A protein surface where exposed aromatic rings lie among charged and polar groups poses a double problem: a binder has to cover the greasy parts without stranding the polar ones, which give up water and need new partners. The site here is of that kind, formed by helices and loops of the chemotaxis response regulator CheY from Gracilibacillus. The binder is a nanobody. All claims about binding come from structures and outcomes predicted by a model, and none from an experiment.

Target sequence: MKKTVIIADDSRFMRHWLKQTIEKHHYLVIAEASTGLESIKAYQQHKPDIIILDIIMPKSNGLDALKKIKGLDPCANVIMVSSLATHDNVTRALHHGAKDFIIKPHFHNLIQIMDNIFD

Starting nanobody: QVQLQESGGGLVQAGGSLRLSCAASAAGYSIKNMGWYRQAPGKERAAAAAATDLGYTFAADSVKGRFTISRDNAKNTVYLQMNSLKPEDTAVYYCAAEVRRYGLTDYWGQGTQVTVSS

A model of the two together, with the target as the first chain:
């Protein structure tokens, strides 16, 4: 039985590569979002086992989406991704309950991080 | 405004090679990601390969080892070297660019036909 994943990122190329990486393993991408608001709605609709959430998205950043999702579901498993890993962004993500933080496009540890959520 | 011009498509025998190019006219804009989608007959458009502005590259599993993408940031141009072509590579190849404006905005080329004969 595959664990379910939502990908939220405004880059079509990045969502494609994340999906390709994730679905080689025992995971299934059940929805995609391109804005923070879409990611919150998709989370509520699908209740995935994991949401992978880009920090920088138009109109609504991923840190705001992280806070909203964790407010709606304190058990939500959120992994943050960003092309920019400042100390502040990493600290804020972890403070608001993200499981981990990954710098795009360095997804080599992504599967290990996801597997560890369920151990 | 951003315009994409593809070139290099055509007819080639299986096992052959083609090189696609795509030049973007994007004065004053930052192009984050550039690459190629392809759409085979009766199939959905799918990403084939892409390059970031920092030089990282990605390719679909079906083309890894056969297609190589490269990018010249000074010319806003991306190249797709397609080697060991197979009939299943037959598709319309669309250049795509993800441009930083208000967020990332997608721009598409008109497409170029690649036909691989047996």
């Amino acid at each position: 039985m595959k664990k379910t994943v939502i990908i939220a990122d405004d880059s079509r190329f990045m969502r494609h590569w994340l999906k390709q990486t994730i679905e080689k393993h025992h995971y299934l991408v059940i929805a995609e979002a391109s804005t923070g608001l879409e990611s919150i709605k998709a989370y509520q609709q699908h209740k995935p086992d994991i949401i992978i959430l880009d920090i920088i998205m138009p109109k609504s950043n991923g840190l705001d989406a992280l806070k909203k999702i964790k407010g709606l579901d304190p058990c939500a498993n959120v992994i943050m991704v960003s092309s920019l890993a400042t100390h502040d962004n990493v600290t804020r993500a972890l403070h608001h309950g993200a499981k981990d933080f990954i710098i795009k496009p360095h997804f080599h540890n992504l599967i290990q991080i996801m597997d560890n959520i369920f151990d | 405004q951003v315009q994409l011009q593809e070139s290099g498509g055509g007819l080639v025998q299986a096992g052959g090679s083609l090189r696609l190019s795509c030049a973007a006219s994007a004065a004053g804009y930052s192009i984050k990601n550039m690459g190629w989608y392809r759409q085979a007959p009766g199939k959905e458009r799918a990403a084939a390969a892409a390059a970031t502005d920092l030089g990282y590259t990605f390719a679909a599993d079906s083309v890894k080892g056969r297609f190589t993408i490269s990018r010249d940031n000074a010319k806003n141009t991306v190249y797709l070297q397609m080697n060991s072509l197979k009939p299943e590579d037959t598709a319309v190849y669309y250049c795509a660019a993800e441009v930083r404006r208000y967020g990332l905005t997608d721009y598409w080329g008109q497409g170029t036909q690649v036909t691989v004969s047996s």

Residues are numbered sequentially along each chain, with no antibody numbering scheme. Mutations always belong to the nanobody. Each design is built from and compared with the working design, the best so far, which is initially the starting nanobody.

Design 1. What does G35H/L104P/D106S do, with one mutation in CDR1 and two in CDR3?

Result: The modelled interface deteriorates sharply, and no reliable pose emerges. Gly35 sits just within reach of the target's Phe13, Leu104 rests on CheY's Asp10 and Ser11, and Asp106 forms a salt bridge with its Arg12. Serine cannot supply that charge, proline restricts the loop, and histidine adds bulk. Any of these could be responsible.

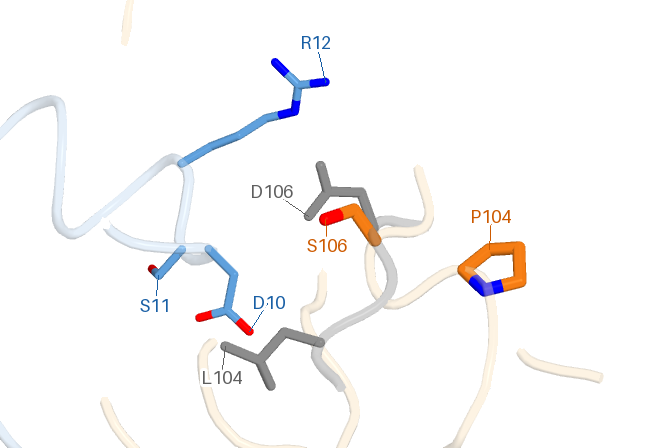
D106S and L104P, laid onto the earlier pose by the target's Asp10, Ser11 and Arg12, with old side chains gray, new ones orange and target residues blue. Dashes in these pictures mark polar contacts in a single prediction; some don't hold up in repeat predictions, and the text doesn't count them.

Design 2. How does the nanobody take Y56G/F58Y/L104K, in CDR2 and CDR3?

Result: There is a large deterioration in the modelled interface, with no dependable placement. In the working design, Tyr56 lies against CheY's Pro105 and His106, and Phe58 against its Met14, Trp17 and Pro105. The mutations remove one ring, add a hydroxyl to the other and put a charge on the leucine position facing the target's Asp10. Their effects cannot be separated.

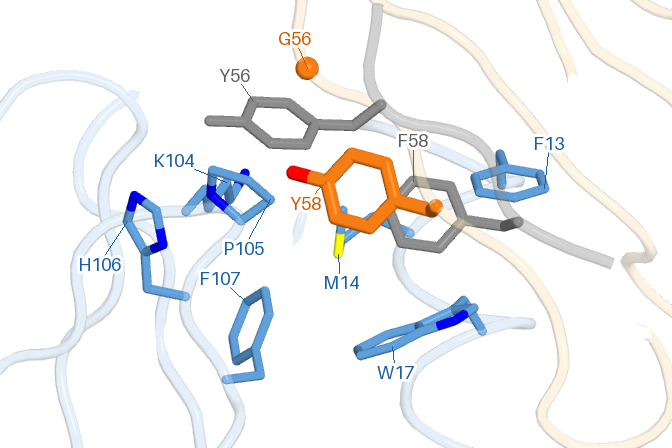
F58Y and Y56G near the target's Met14, Trp17, Pro105 and His106.

Design 3. What follows from T52M/L54E/Y102G, also in CDR2 and CDR3?

Result: The modelled interface improves greatly, and this becomes the working design. Neither Thr52 nor Leu54 had a lasting contact. Now Met52 brushes CheY's Ser11 and Met14, and Glu54 settles against its Ser83. Gly102 gives up the tyrosine's faint contact with the target's Pro58 and Lys59. A longer reach from CDR2 and less bulk in CDR3 may both help, though the new contacts look modest for such a gain.

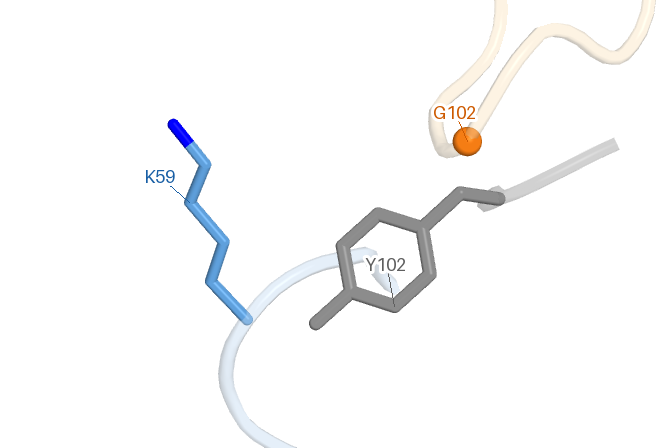
Y102G beside the target's Lys59.

Design 4. What happens with N33L/E98D/G103F, in CDR1 and CDR3?

Result: The modelled interface deteriorates severely, leaving the pose uncertain. Glu98 hydrogen-bonds to CheY's Ser11 and to the backbone of its Arg12 and Phe13. Aspartate keeps the charge but is a carbon shorter and may not reach. The design also replaces Asn33, which lies on the target's Phe13, and puts a ring at Gly103, near the target's Pro58, so the blame may be shared.

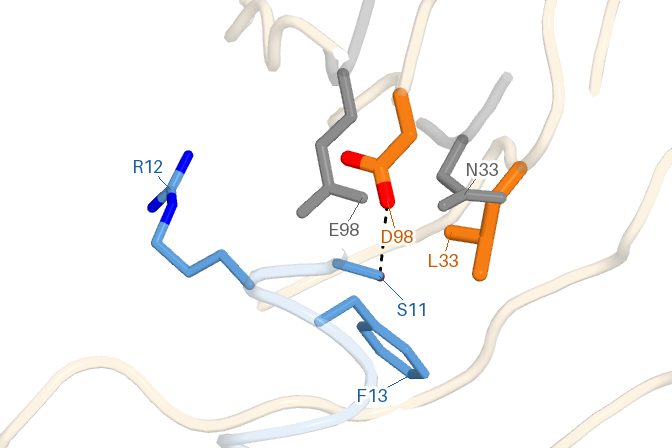
E98D and N33L with the target's Ser11, Arg12 and Phe13.

Design 5. Does G35F/E98N, in the same two loops, change the picture?

Result: Again the modelled interface deteriorates heavily, without a credible pose. Asparagine has neither the length nor the charge that Glu98 brings to CheY's Ser11 and the adjoining backbone. A phenylalanine in place of Gly35 may also crowd the target's Phe13.

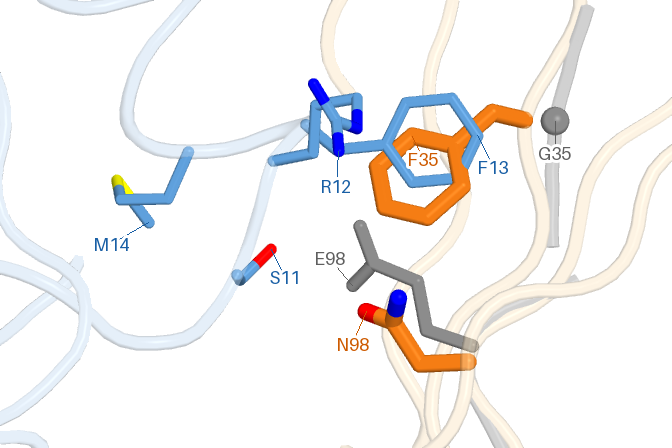
E98N and G35F, laid onto the earlier pose by the target's Ser11, Arg12, Phe13 and Met14.

Design 6. What comes of G35P/Y56F, in CDR1 and CDR2?

Result: The modelled interface improves, and both mutations enter the working design. Pro35 presses on CheY's Phe13, which glycine only grazed. Phe56 keeps the tyrosine's contacts with the target's Lys104 and Pro105, and trades its Met14 for Ser83. The framework's Ala47 gains a backbone hydrogen bond to the target's Gln20 while losing one to His16. Proline's compact nonpolar ring plausibly suits an aromatic neighbour, but neither mutation is tested alone.

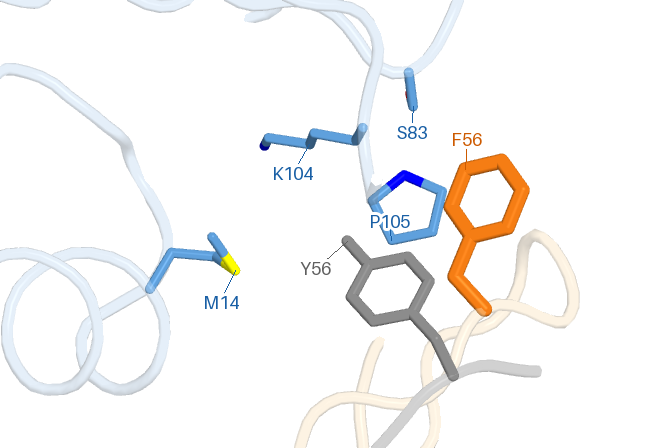
Y56F among the target's Met14, Ser83, Lys104 and Pro105.

Design 7. How do those same positions respond to P35L/F56I?

Result: A steep deterioration of the modelled interface follows. Leu35 still meets CheY's Phe13, and Ile56 still meets its Ser83, Lys104 and Pro105. However, the framework's Tyr37 loses both its packing against that phenylalanine and its hydrogen bond to the residue's backbone. Keeping a side chain hydrophobic does not preserve its shape, and the new shapes may disturb the fit nearby.

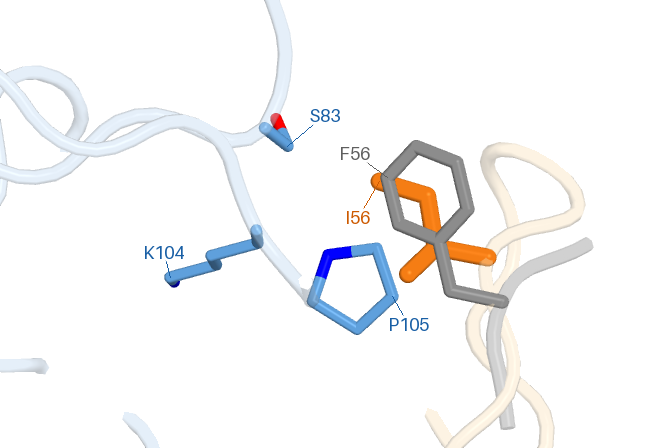
F56I by the target's Ser83, Lys104 and Pro105.

Design 8. And how do they respond to P35E/F56Y?

Result: The modelled interface deteriorates. Glu35 keeps contact with CheY's Phe13 and adds a salt bridge to its Arg12, while Tyr56 touches the same residues as Phe56. Yet the nanobody's Tyr37 and Glu98 both lose their hydrogen bonds to the backbone of the target's Phe13. The new ion pair apparently does not repay those losses or the cost of placing a charge against a ring.

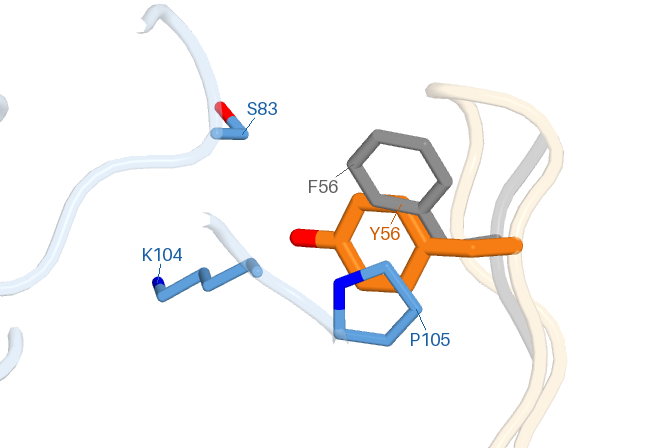
F56Y by the target's Ser83, Lys104 and Pro105.

Design 9. What is the effect of F58G/E98G/G102Y, in CDR2 and CDR3?

Result: The modelled interface deteriorates drastically, and the nanobody finds no convincing position. By now Phe58 covers CheY's Phe13, Met14, Trp17, Pro105 and Phe107. Glycine can replace neither that cover nor the hydrogen bonds of Glu98, which probably explains much of the loss. The tyrosine restored at 102, near the target's Pro58, may contribute.

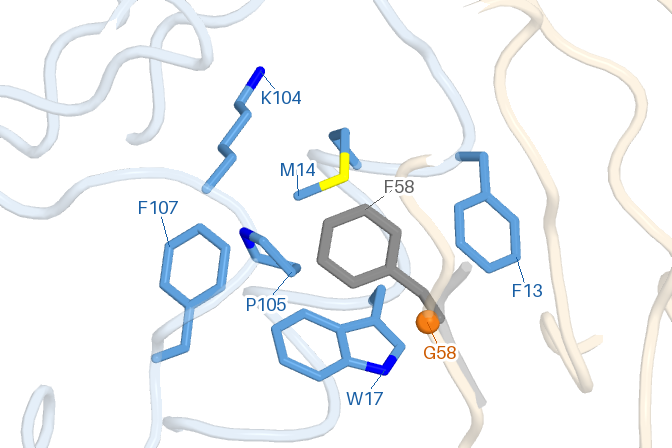
F58G, laid onto the earlier pose among the target's Phe13, Met14, Trp17, Pro105 and Phe107.

Design 10. Where does F56N/F58D/G103P, again in CDR2 and CDR3, lead?

Result: The modelled interface holds about level, and the working design stays. Asn56 replaces ring packing with hydrogen bonds to the backbone of CheY's Ser83 and Lys104. Asp58 leaves most of the hydrophobic patch, keeping the target's Pro105 and hydrogen-bonding to its His106. Pro103 makes no lasting contact. The nanobody's Ala50 and Ala60 now meet the target's Trp17, so a shifted, more polar fit seems to compensate for the missing rings.

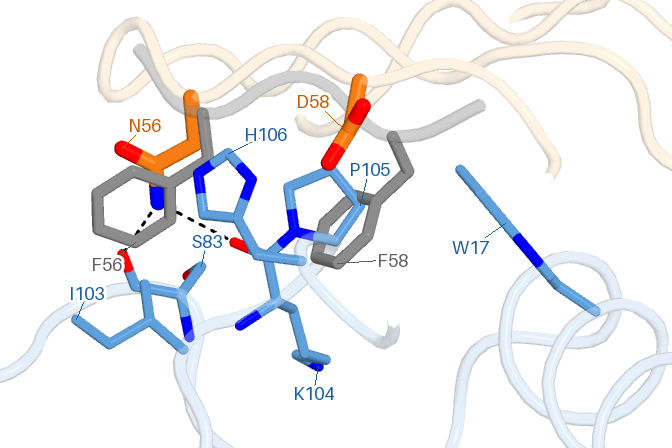
F58D and F56N near the target's Ser83, Lys104, Pro105 and His106, with the old binder laid onto the new pose.

Design 11. What does T57L/F58M do within CDR2?

Result: The modelled interface is essentially unchanged, and neither mutation is kept. Met58 covers the same hydrophobic patch as Phe58, suggesting that a flexible nonpolar chain can stand in for the ring. Leu57, like the threonine before it, only skims CheY's Pro105. A salt bridge appears between the nanobody's Lys32 and the target's Asp10, with no evident net benefit.

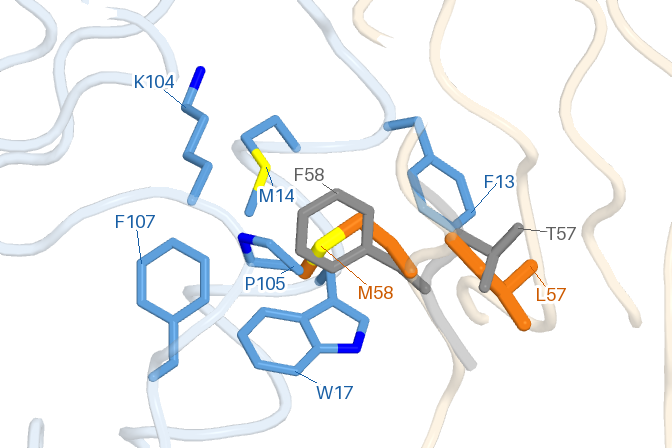
F58M and T57L by the target's Phe13, Met14, Trp17, Pro105 and Phe107.

Design 12. What about F58M/A59M, in the same stretch?

Result: This pair improves the modelled interface and is carried forward. Met58 again takes over the phenylalanine's contacts, and the salt bridge from Lys32 to CheY's Asp10 returns. Met59 makes the same backbone hydrogen bond to the target's Trp17 as alanine did. Comparison with design 11 points to Met59, or to keeping Thr57, but the contacts do not show why.

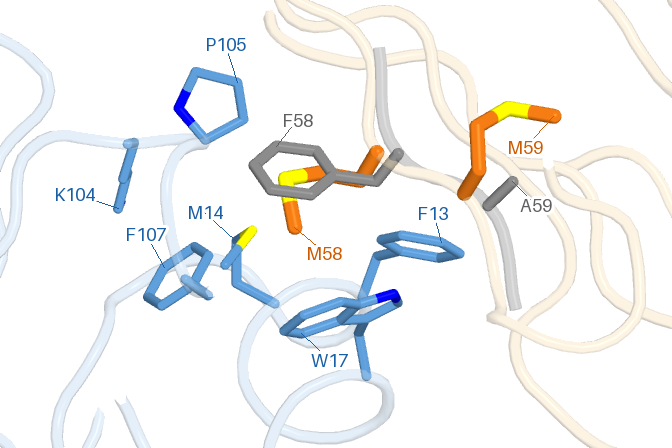
F58M and A59M by the target's Phe13, Met14, Trp17, Pro105 and Phe107.

Design 13. How does P35A/G102E/G103A fare, in CDR1 and CDR3?

Result: The modelled interface deteriorates by a wide margin. Ala35 still touches CheY's Phe13, but the nanobody's Ala47 loses that contact, and Tyr37 loses its hydrogen bond to the target's backbone there. Glu102 only brushes the target's Pro58 and Lys59, and Ala103 has no steady partner. Alanine is small, so crowding at 35 is an unlikely cause. Proline's shape or the flexibility of the two glycines may matter instead.

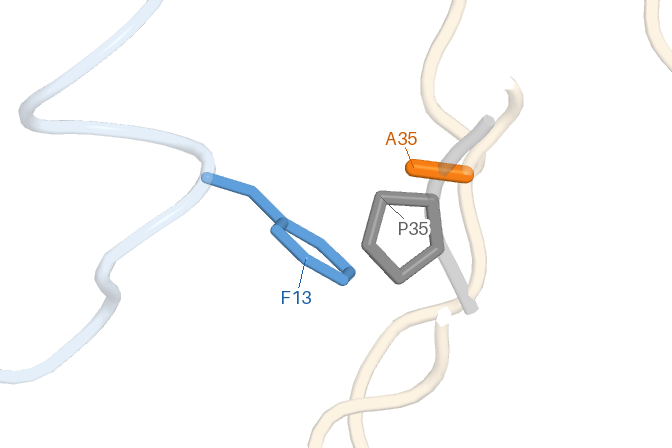
P35A beside the target's Phe13.

Design 14. What results from N33T/E54L, in CDR1 and CDR2?

Result: Here the modelled interface deteriorates. Thr33 stays at the fringe of CheY's Ser11, much like the asparagine. Leu54, the starting residue, scarcely reaches the target's Ser83, against which Glu54 rests. A long polar side chain may suit that serine better, although the threonine's share is unknown.

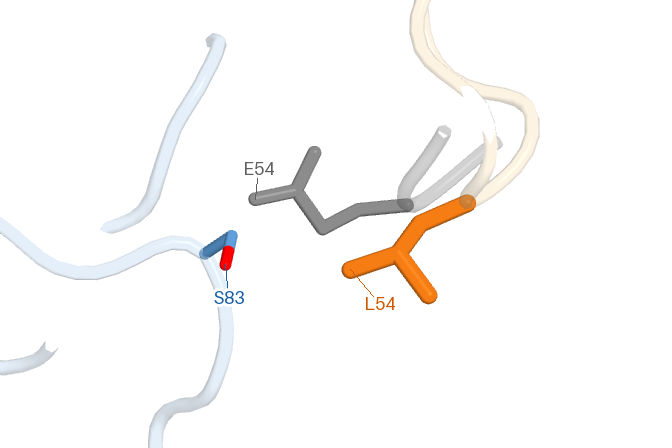
E54L beside the target's Ser83.

Design 15. What happens under E54D/G103S/L104F, in CDR2 and CDR3?

Result: The deterioration in the modelled interface is large. The shorter Asp54 loses CheY's Ser83, Ser103 loses glycine's light touch on its Pro58, and Phe104 lies on its Asp10 and Ser11 as leucine did. The nanobody's Arg100 replaces Lys32 as the partner of Asp10, and Asp61 loses its salt bridge to the target's Lys24. Such scattered changes suggest a shift in the whole fit.

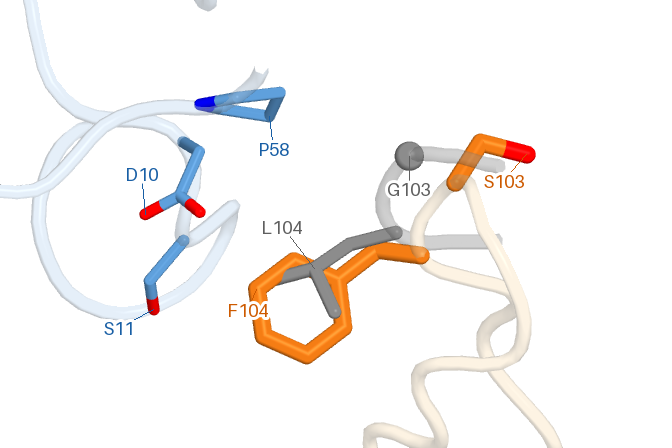
L104F and G103S near the target's Asp10, Ser11 and Pro58.

Design 16. What does E98A/L104V do within CDR3?

Result: The modelled interface deteriorates. Ala98 makes none of glutamate's hydrogen bonds to CheY's Ser11, Arg12 and Phe13. Val104 retains only a faint contact with the target's Asp10, and the salt bridge from Lys32 to that residue goes too. Both side chains seem too short for this edge of the site.

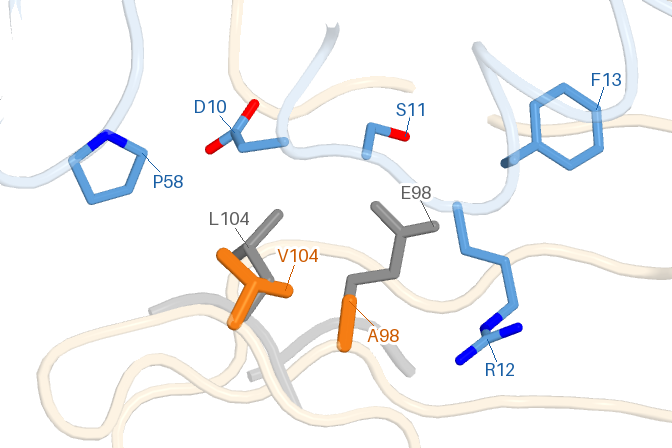
E98A and L104V near the target's Asp10, Ser11, Arg12 and Phe13.

Design 17. How does A50M/E98A/L104V, which adds a CDR2 mutation to that pair, compare?

Result: Against the working design, the modelled interface deteriorates severely, and no trustworthy pose remains. Only A50M separates this from design 16, so it accounts for the further loss in this background. Ala50 lies directly against CheY's Phe13, where there is probably too little room for methionine.

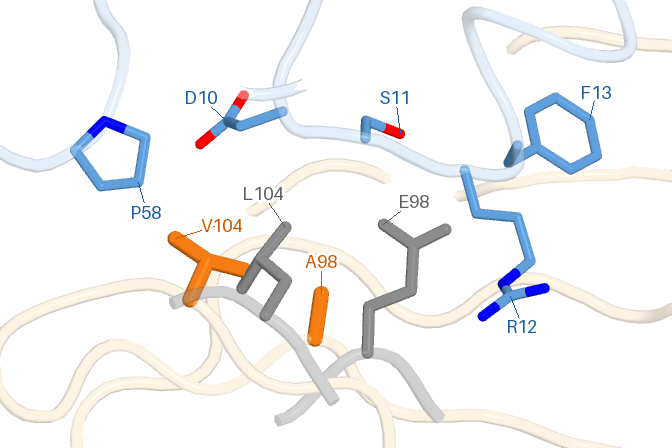
E98A and L104V, here in design 17, near the target's Asp10, Ser11, Arg12 and Phe13.

Design 18. What is the outcome of E98F/G103Y, in CDR3?

Result: The modelled interface deteriorates, so the working design stands. Phe98 leans on CheY's Arg12 but cannot replace glutamate's hydrogen bonds, and Tyr103 finds no lasting partner. The nanobody's Tyr37 exchanges its hydrogen bond to the backbone of the target's Phe13 for one to His16. Added aromatic surface appears a poor substitute for the lost polar contacts.

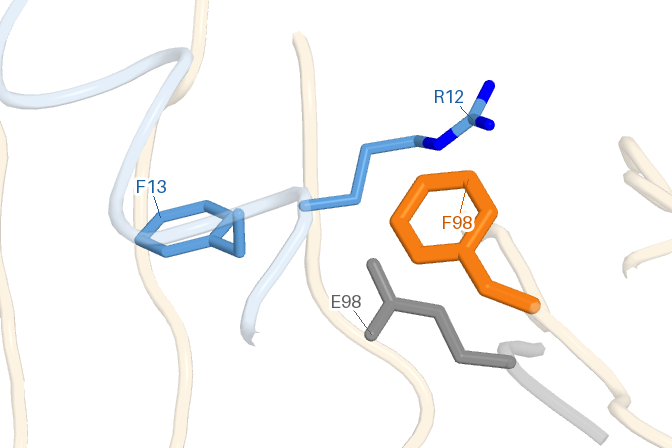
E98F by the target's Arg12 and Phe13, with the old binder laid onto the new pose.

The best overall is design 12, which carries G35P/T52M/L54E/Y56F/F58M/A59M/Y102G. Its modelled interface is confidently predicted and greatly improved over the start.

Final nanobody: QVQLQESGGGLVQAGGSLRLSCAASAAGYSIKNMPWYRQAPGKERAAAAAAMDEGFTMMADSVKGRFTISRDNAKNTVYLQMNSLKPEDTAVYYCAAEVRRGGLTDYWGQGTQVTVSS

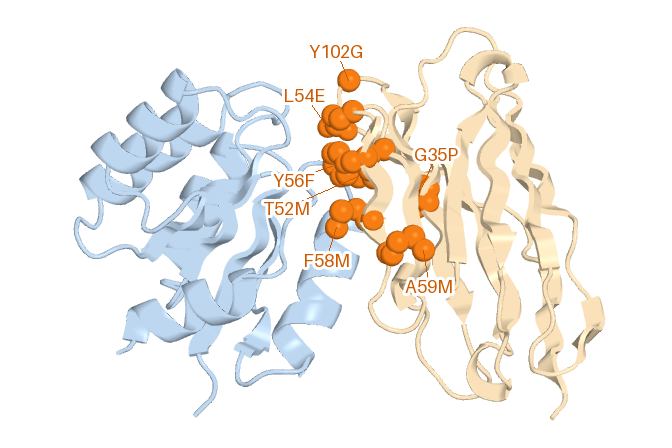
The whole final complex, with the target pale blue, the nanobody pale orange and the side chains that differ from the start as orange spheres.

The predictions favor a close fit around CheY's Phe13, supplied by the nanobody's compact Pro35, Ala47 and Ala50 and by Tyr37, which also hydrogen-bonds to the target's backbone. Methionine or phenylalanine at 58 covers the patch extending to the target's Met14, Trp17, Pro105 and Phe107, with Met52 and Phe56 alongside and Met59 next to it. Asparagine at 56 with aspartate at 58 is tolerated in one design, without a gain.

Around this core, the predictions favor polar side chains with enough reach: Glu98 for the target's Ser11 and adjoining backbone, and Glu54 for its Ser83. The nanobody's Lys32, Asp61 and Asp106 pair with the target's Asp10, Lys24 and Arg12, respectively, while Leu104 covers the target's Asp10 and Ser11. Since mutations come in groups, most single-position preferences remain inferences. The modelled outcomes argue against bulk at 50, replacing Pro35 or Glu98, shortening the side chains at 54 or 104, and filling in the glycines at 102 and 103.